Refining a minibinder against a putative bacterial nucleic acid-binding protein

How can a small protein cover a greasy, largely helical surface while also satisfying the charges and backbone groups around it? That was the problem posed by this site on a putative nucleic acid-binding protein from bacteria. All effects on binding were estimated from modeled structures, and none was tested experimentally.

Target: MNIIVDTSIVLAVALEEPEKTAIVEHTSGADISAPEVLTFEIGNALSAMCRRRQLSPEQVLAVHTVTQQIPIRLLSIDITGALNIALKFNIYAYDAYFLECAHTHGHPLMTLDRRMREVAAEMGIEVLE

Starting binder: SREEKEEGARNIARYFGISEEDIEAGLVANGDADASFAVLKERNPGIEDFYLRLLVNVYFLIMR

Backbone model:
Amino acid sequence: MNIIVDTSIVLAVALEEPEKTAIVEHTSGADISAPEVLTFEIGNALSAMCRRRQLSPEQVLAVHTVTQQIPIRLLSIDITGALNIALKFNIYAYDAYFLECAHTHGHPLMTLDRRMREVAAEMGIEVLE
Amino acid sequence: SREEKEEGARNIARYFGISEEDIEAGLVANGDADASFAVLKERNPGIEDFYLRLLVNVYFLIMR
């Protein structure tokens, strides 16, 4: 079984968010995949947390280094298809990249983002809890 | 492969300067994240909780 995860899933585990235990349990025995942009989006999220003083610069670099060791299969995406999703549902392109990835590869999506879960359901993408 | 997962997990511990002996006692020997954290903290009191928690959380995600 292959599961598409977004940045919120990776960081929830790394930063000990309340959803950590459920994420580990529900991904057990599954292969984790994501669009290639995942690594850039993790970087953006960590940088934003540092600017908000939620993480120190040292902590940012540690989280980046450690999350790079997670075996995630990086998948190419159809950017035109993703832009069509973003325009249709009035969402940011970065969210649409993950939705397009899940839709094109026929894999369920796991995300903590409420809006992404709503759009996935409308697209007929299976959303994992 | 399991060998690749185990190598990745050990690389994380080495990044924090955790010895192979402590990896074995804390991570490999325990199937529970809280137990692993407790053992690693006892053996490495100079490492801040944030980094030990980060290590343990990602280790158990990798090895799930």

The 64-residue binder met the target mainly through its first and fourth helices. Each mutant was compared with the parent sequence, meaning the best design up to that point.

1. F16L+L54T+L61R+R64Y changed binder residues that touched target Ala62 and Val66 (Phe16), Ala14, Ala62, Val63 and Val66 (Leu54), Val13 and Ile70 (Leu61), and the Thr27 region (Arg64). The mutant was predicted to bind much more weakly. Arg61 turned to the target backbone around Val13 and left Ile70, while Tyr64 kept only a backbone hydrogen bond. Putting a charge into a nonpolar patch was one plausible cost.

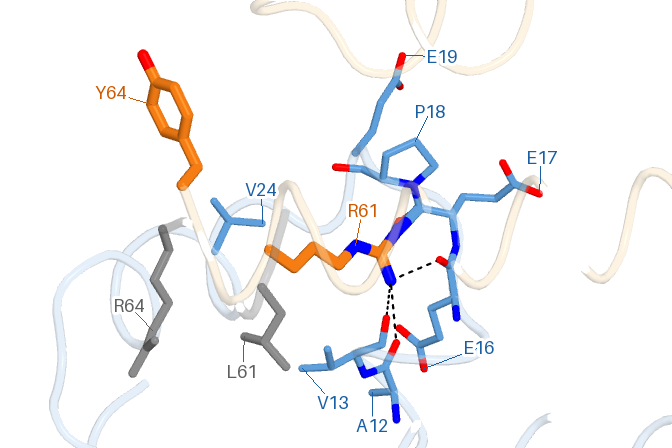
L61R and R64Y near target Val13, Glu16 and Val24, with old side chains gray, new ones orange and target residues blue. Dashes in these pictures mark polar contacts in a single prediction; the discussion ignores those that don't recur across predictions.

2. In N11Q+I12E+R53N+N57R, the binder's Asn11 had grazed target Gln69, and Ile12 had rested on Val66 and Gln69. Arg53 had formed a salt bridge with target Glu16, and Asn57 had hydrogen-bonded to Lys20 and the Val13 backbone. Far weaker binding was predicted. No reliable pose emerged, so the loss of those polar pairings was only a possible cause.

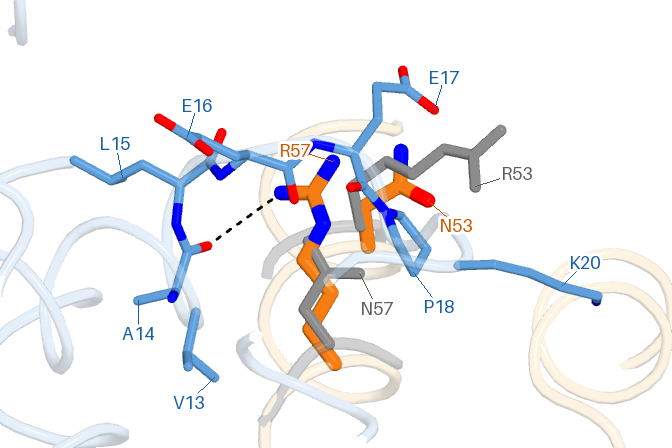
N57R and R53N beside target Val13, Glu16 and Lys20.

3. L54W+N57E enlarged the leucine lying between target Ala14 and Val66 and put a charge on the residue bonded to the Val13 backbone. The pair was predicted to be very harmful. The mutant could not be placed confidently; tryptophan may have been too bulky, and glutamate cannot donate the hydrogen bond that asparagine did.

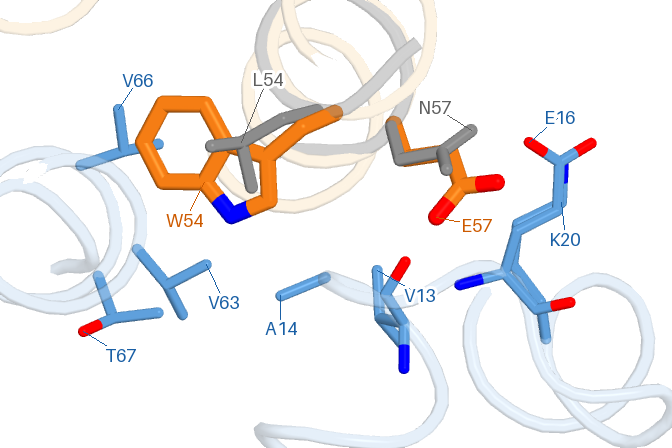
L54W and N57E, laid onto the earlier design's pose, near target Ala14, Lys20 and Val66.

4. Y15F+L61W removed a hydroxyl from the ring lying on target Ala62 and Thr65, and enlarged the residue touching Val13 and Ile70. This mutant was predicted to bind more tightly and became the parent sequence. Phe15 kept the same partners, whereas Trp61 also reached target Ile9, Val10, Ile23, Val24 and Ile32 and hydrogen-bonded to Thr27. The indole probably filled a pocket that leucine had only partly occupied, though it was not tested alone.

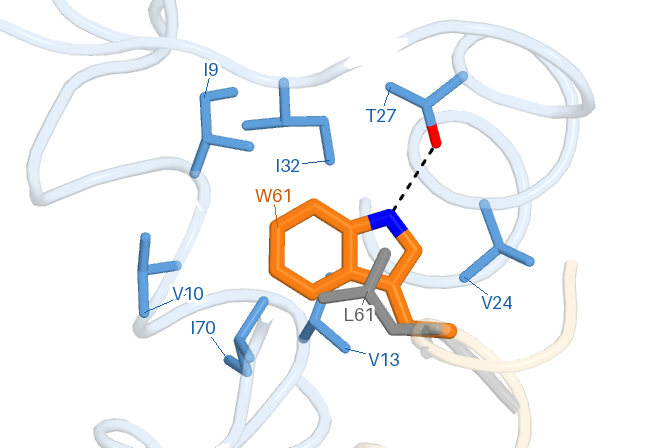
L61W among target Ile9, Val10, Val13, Val24, Thr27, Ile32 and Ile70.

5. Before F50D+R53D+F60L+I62L, the binder's Phe50 sat against target Leu15, Leu55, Gln59 and Val63, and Arg53 paired with Glu16. Phe60 brushed target Val24, and Ile62 covered Gln69 to Pro71. Predicted binding fell sharply. There was no trustworthy pose, but one aspartate in a greasy patch and another facing a glutamate seemed likely liabilities.

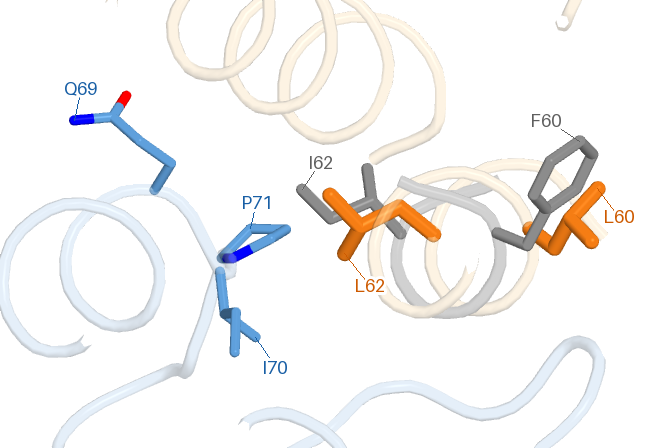
I62L and F60L, with target Gln69, Ile70 and Pro71.

6. G8A+F16V+A33E+R64S replaced Gly8 and Ala33, which scarcely reached target Gln69 and Lys20 respectively, along with Phe16 on Ala62 and Val66, and Arg64, bonded to the backbone at Thr27 and Ala30. The set was predicted to be helpful, and all four mutations were carried forward. Glu33 formed a salt bridge with target Lys20, while Val16 lost steady contact and Ser64 touched only Ser28. The new charge pair, and perhaps alanine's preference for helices, may have outweighed those losses.

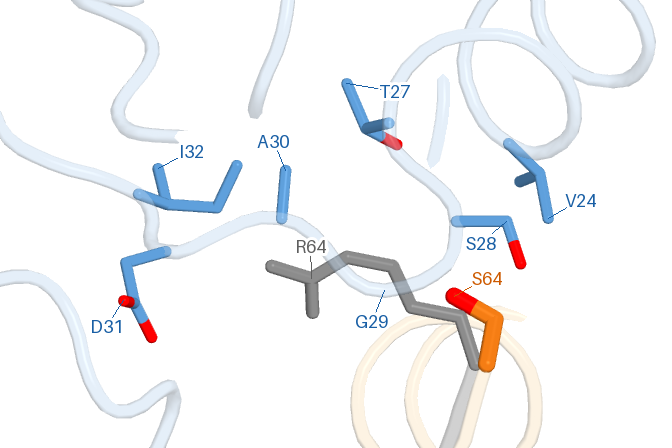
R64S beside target Thr27, Ser28, Gly29 and Ala30.

7. F15R+R53L+L54G+N57S altered the ring on target Ala62, Thr65 and Val66, the partner of Glu16, the leucine beside Ala14, and the asparagine bonded to Val13, Ala14 and Lys20. The result was a much weaker predicted binder. Ser57 preserved the bonds to target Val13 and Lys20, but Leu53 could form no salt bridge and Gly54 hardly touched anything. Glycine may also have loosened the helix.

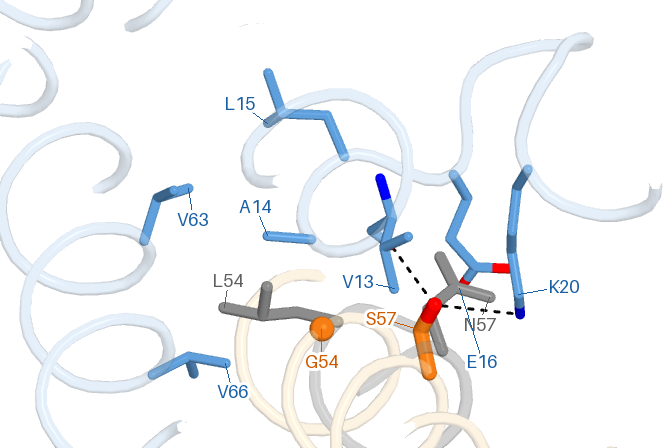
N57S and L54G near target Val13, Ala14, Lys20 and Val66.

8. With A8N+F15N+I62V+S64T, the binder residues in question had skimmed target Gln69 and Pro71 (Ala8) or lain against Ala62, Thr65 and Val66 (Phe15), Ile70 and Pro71 (Ile62), and Ser28 (Ser64). The mutant was predicted to bind more weakly. Val62 held its partners and Thr64 added a backbone bond to target Gly29, but Asn15 retained only Thr65. Two asparagines, poor helix formers, might have unsettled the first helix.

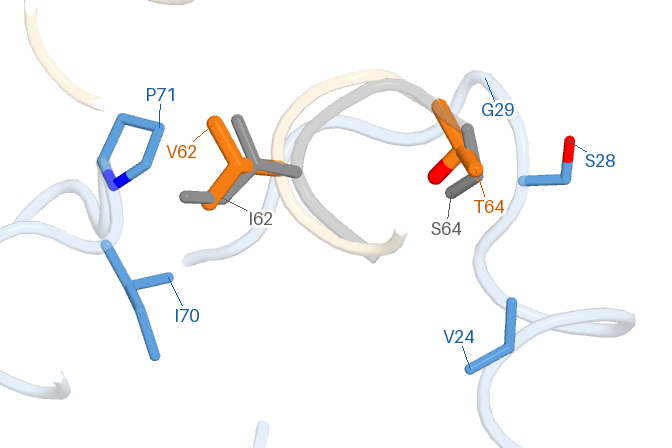
S64T and I62V near target Ser28, Gly29, Ile70 and Pro71.

9. E33D+Y51F+W61L+S64R shortened the partner of target Lys20, trimmed the tyrosine on Glu58, Gln59 and Ala62, and reversed the earlier mutations in the Val13 pocket and beside Ser28. Together they were predicted to be harmless but no improvement, so the parent sequence stayed. Asp33 and Phe51 preserved their contacts. Leu61 covered less of the pocket, while Arg64 regained hydrogen bonds to target Thr27 and Ala30, so these effects may have offset each other.

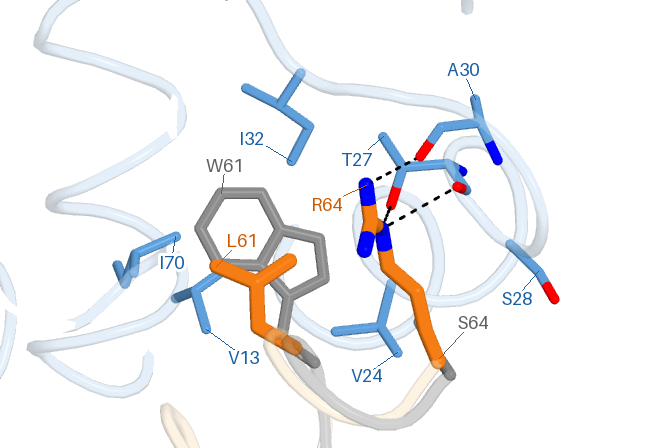
W61L and S64R near target Val13, Thr27, Ala30 and Ile70.

10. I12L+Y51L+R53E+N57L involved the binder's contacts with target Val66 and Gln69 (Ile12), Glu58, Gln59 and Ala62 (Tyr51), Glu16 (Arg53), and Lys20 and the nearby backbone (Asn57). This combination was predicted to be strongly harmful. Leu12 packed as before, but Leu51 and Glu53 barely reached the target. Leu57 lay against target Val13, Glu16 and Lys20 without hydrogen bonding, suggesting that packing could not replace polar pairing there.

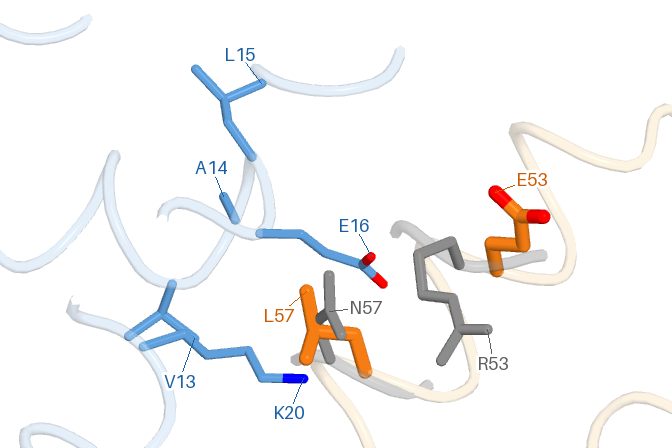
N57L and R53E facing target Val13, Glu16 and Lys20.

11. A8E+F50H changed an alanine at the edge of target Pro71 and the phenylalanine set among Leu15, Leu55, Gln59 and Val63. Binding was predicted to be far weaker. Glu8 settled against target Pro71, but His50 kept only Gln59. The smaller, more polar ring apparently could not cover the aliphatic patch, although Glu8 may have shared the blame.

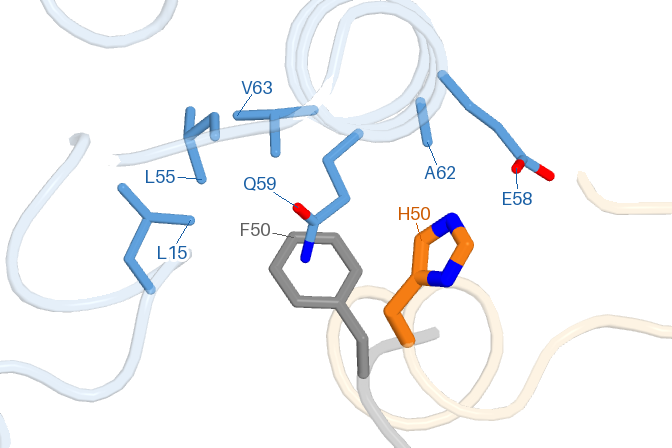
F50H near target Leu15, Leu55, Gln59 and Val63.

12. Ahead of N11D+F15R+E33L+L54I, Asn11 hydrogen-bonded to target Gln69, Phe15 lay across Ala62, Thr65 and Val66, Glu33 paired with Lys20, and Leu54 spanned Ala14 to Val66. The mutant was predicted to bind much more weakly. Arg15 kept only target Thr65, Ile54 only Val66, and Asp11 lost its bond. Target Lys20 lost both its salt bridge and its bond to binder Asn57, plausibly an important cost.

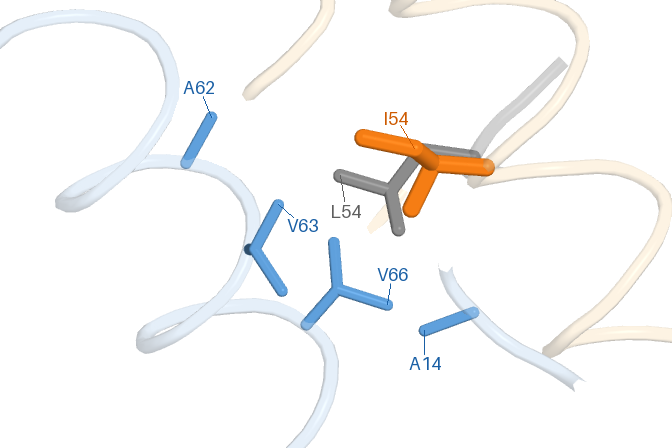
L54I among target Ala14, Ala62, Val63 and Val66.

13. A8I+E33Q+F50L+L54A enlarged the residue near target Pro71, neutralized the partner of Lys20, and shrank the side chains against Leu15 and Leu55 (Phe50) and Ala14 and Val63 (Leu54). A large drop in affinity was predicted. Ile8 made no lasting contact, Gln33 still hydrogen-bonded to target Lys20, and Ala54 touched only Val66. Leu50 fell short of target Leu15 and Leu55, probably leaving that patch poorly covered.

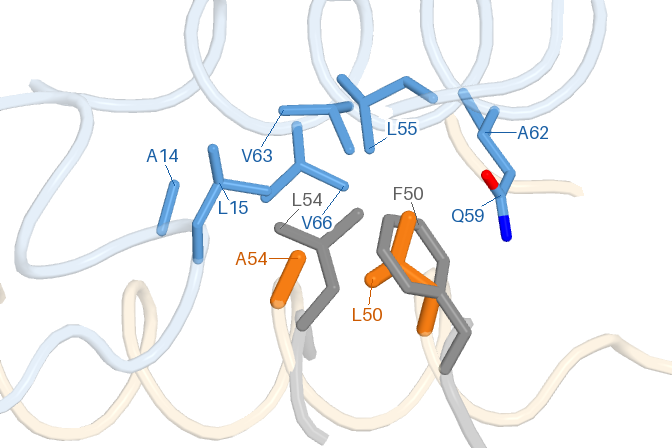
F50L and L54A near target Leu15, Leu55, Val63 and Val66.

14. I12V+E33A+F50L+R53E shortened the residues on target Val66 and Leu55 and replaced the salt-bridge partners of Lys20 and Glu16. These mutations were predicted to be harmful. Val12 kept its contacts, but both bridges disappeared and Leu50 touched only target Gln59. Either loss could have mattered, though the contacts did not explain why this mutant suffered less than the previous one.

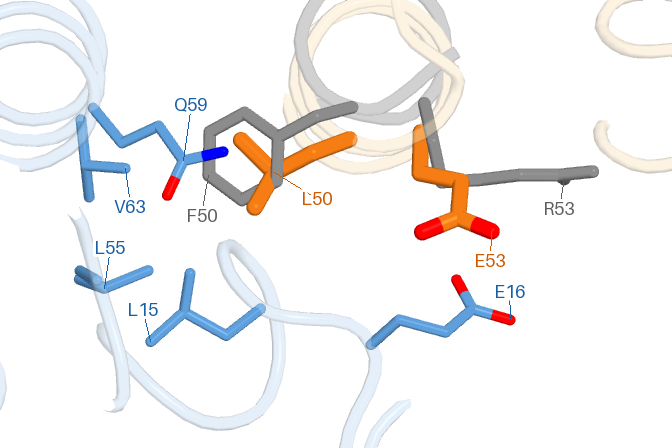
F50L and R53E near target Leu15, Glu16, Leu55 and Gln59.

15. For E33I+F50L+V58M+S64A, the old binder residues had engaged target Lys20 (Glu33), the Leu15 and Leu55 patch (Phe50), Ala14, Val66 and Ile70 (Val58), and Ser28 (Ser64). The prediction was for much weaker binding. Met58 added target Val13 and Ala64 stayed on Ser28, but Ile33 offered no charge and Leu50 again reached only Gln59. The extra packing seemingly could not repay those losses.

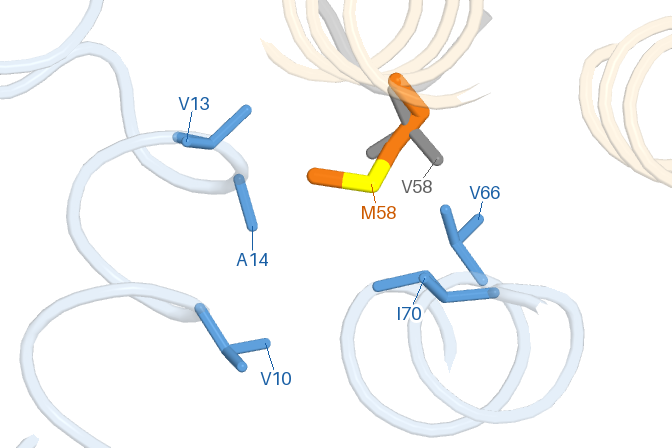
V58M among target Val13, Ala14, Val66 and Ile70.

16. A9M+E20D changed two binder residues with no steady target contact. The pair was predicted to be harmless, with no clear gain, and was not kept. Neither new side chain engaged the target, which likely explained the unchanged outcome despite small shifts elsewhere.

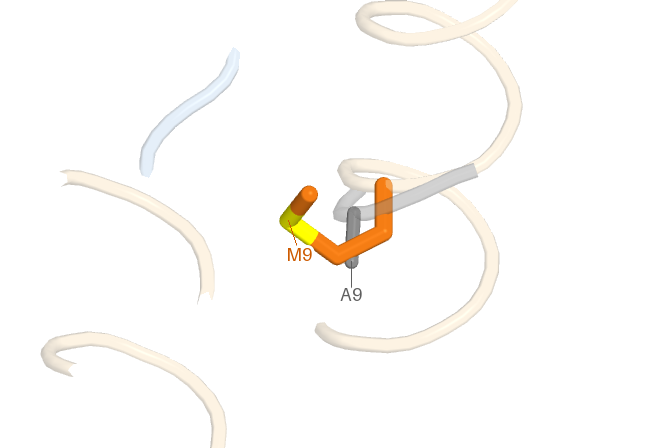
A9M, with no target residue close enough to be drawn.

17. F15E+I23F+Y51Q+L54A replaced Phe15 on target Ala62, Thr65 and Val66, the noncontacting Ile23, Tyr51 on Glu58, Gln59 and Ala62, and Leu54 between Ala14 and Val66. The mutant was predicted to bind more tightly and became the parent sequence. Gln51 hydrogen-bonded to the backbone of target Ala62, while Glu15 barely met the target, Phe23 stayed away and Ala54 kept only Val66. Binder Ala8 and Ile12 gained packing on target Pro71 and Ile70. Smaller side chains may have let the binder reseat itself, but the contacts only partly explained the gain.

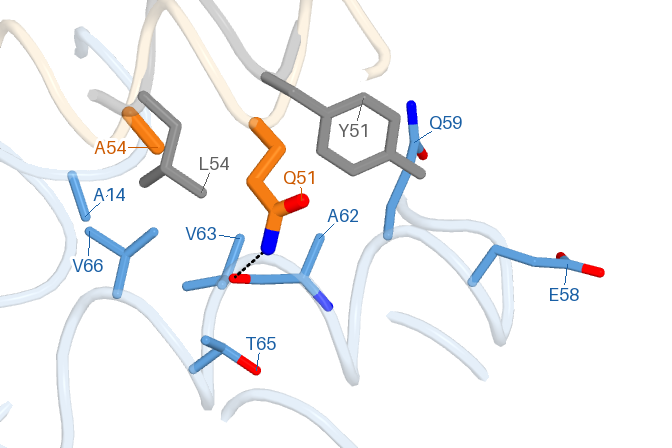
Y51Q and L54A near target Gln59, Ala62 and Val66.

That mutant was the best design overall, with a confidently modeled interface and far tighter predicted binding than the start. It combined the mutations of mutants 4, 6 and 17, with Glu15 superseding Phe15.

Final binder: SREEKEEAARNIAREVGISEEDFEAGLVANGDEDASFAVLKERNPGIEDFQLRALVNVYFWIMS

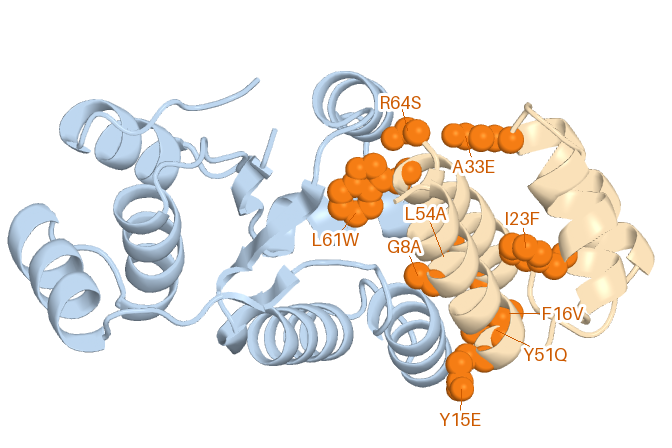
The final complex, with the target pale blue, the binder pale orange and side chains that differ from the start as orange spheres.

The predictions favored nonpolar anchors at both ends of the binder's fourth helix, although no mutation was tested alone. Phe50 covered target Leu15, Leu55 and Val63, and every mutant that replaced it fared worse. Trp61 filled the pocket around target Val13 and bonded to Thr27, though leucine served when accompanied by Arg64. Binder Ile12, Val58 and Ile62 supplied aliphatic cover for target Val66, Ile70 and Pro71.

At the polar rim, the predictions favored Arg53 opposite target Glu16, an acidic residue at binder position 33 opposite Lys20, and Asn57 bonding to Lys20 and the Val13 backbone. Binder positions 15, 51 and 54 depended on context: Ala54 appeared in both a losing and a winning mutant, and large hydrophobic side chains proved dispensable at all three when they were changed together. The models argued against smaller or polar residues at binder position 50, a charge at 61, an acid at 53, and giving up the amide at 57.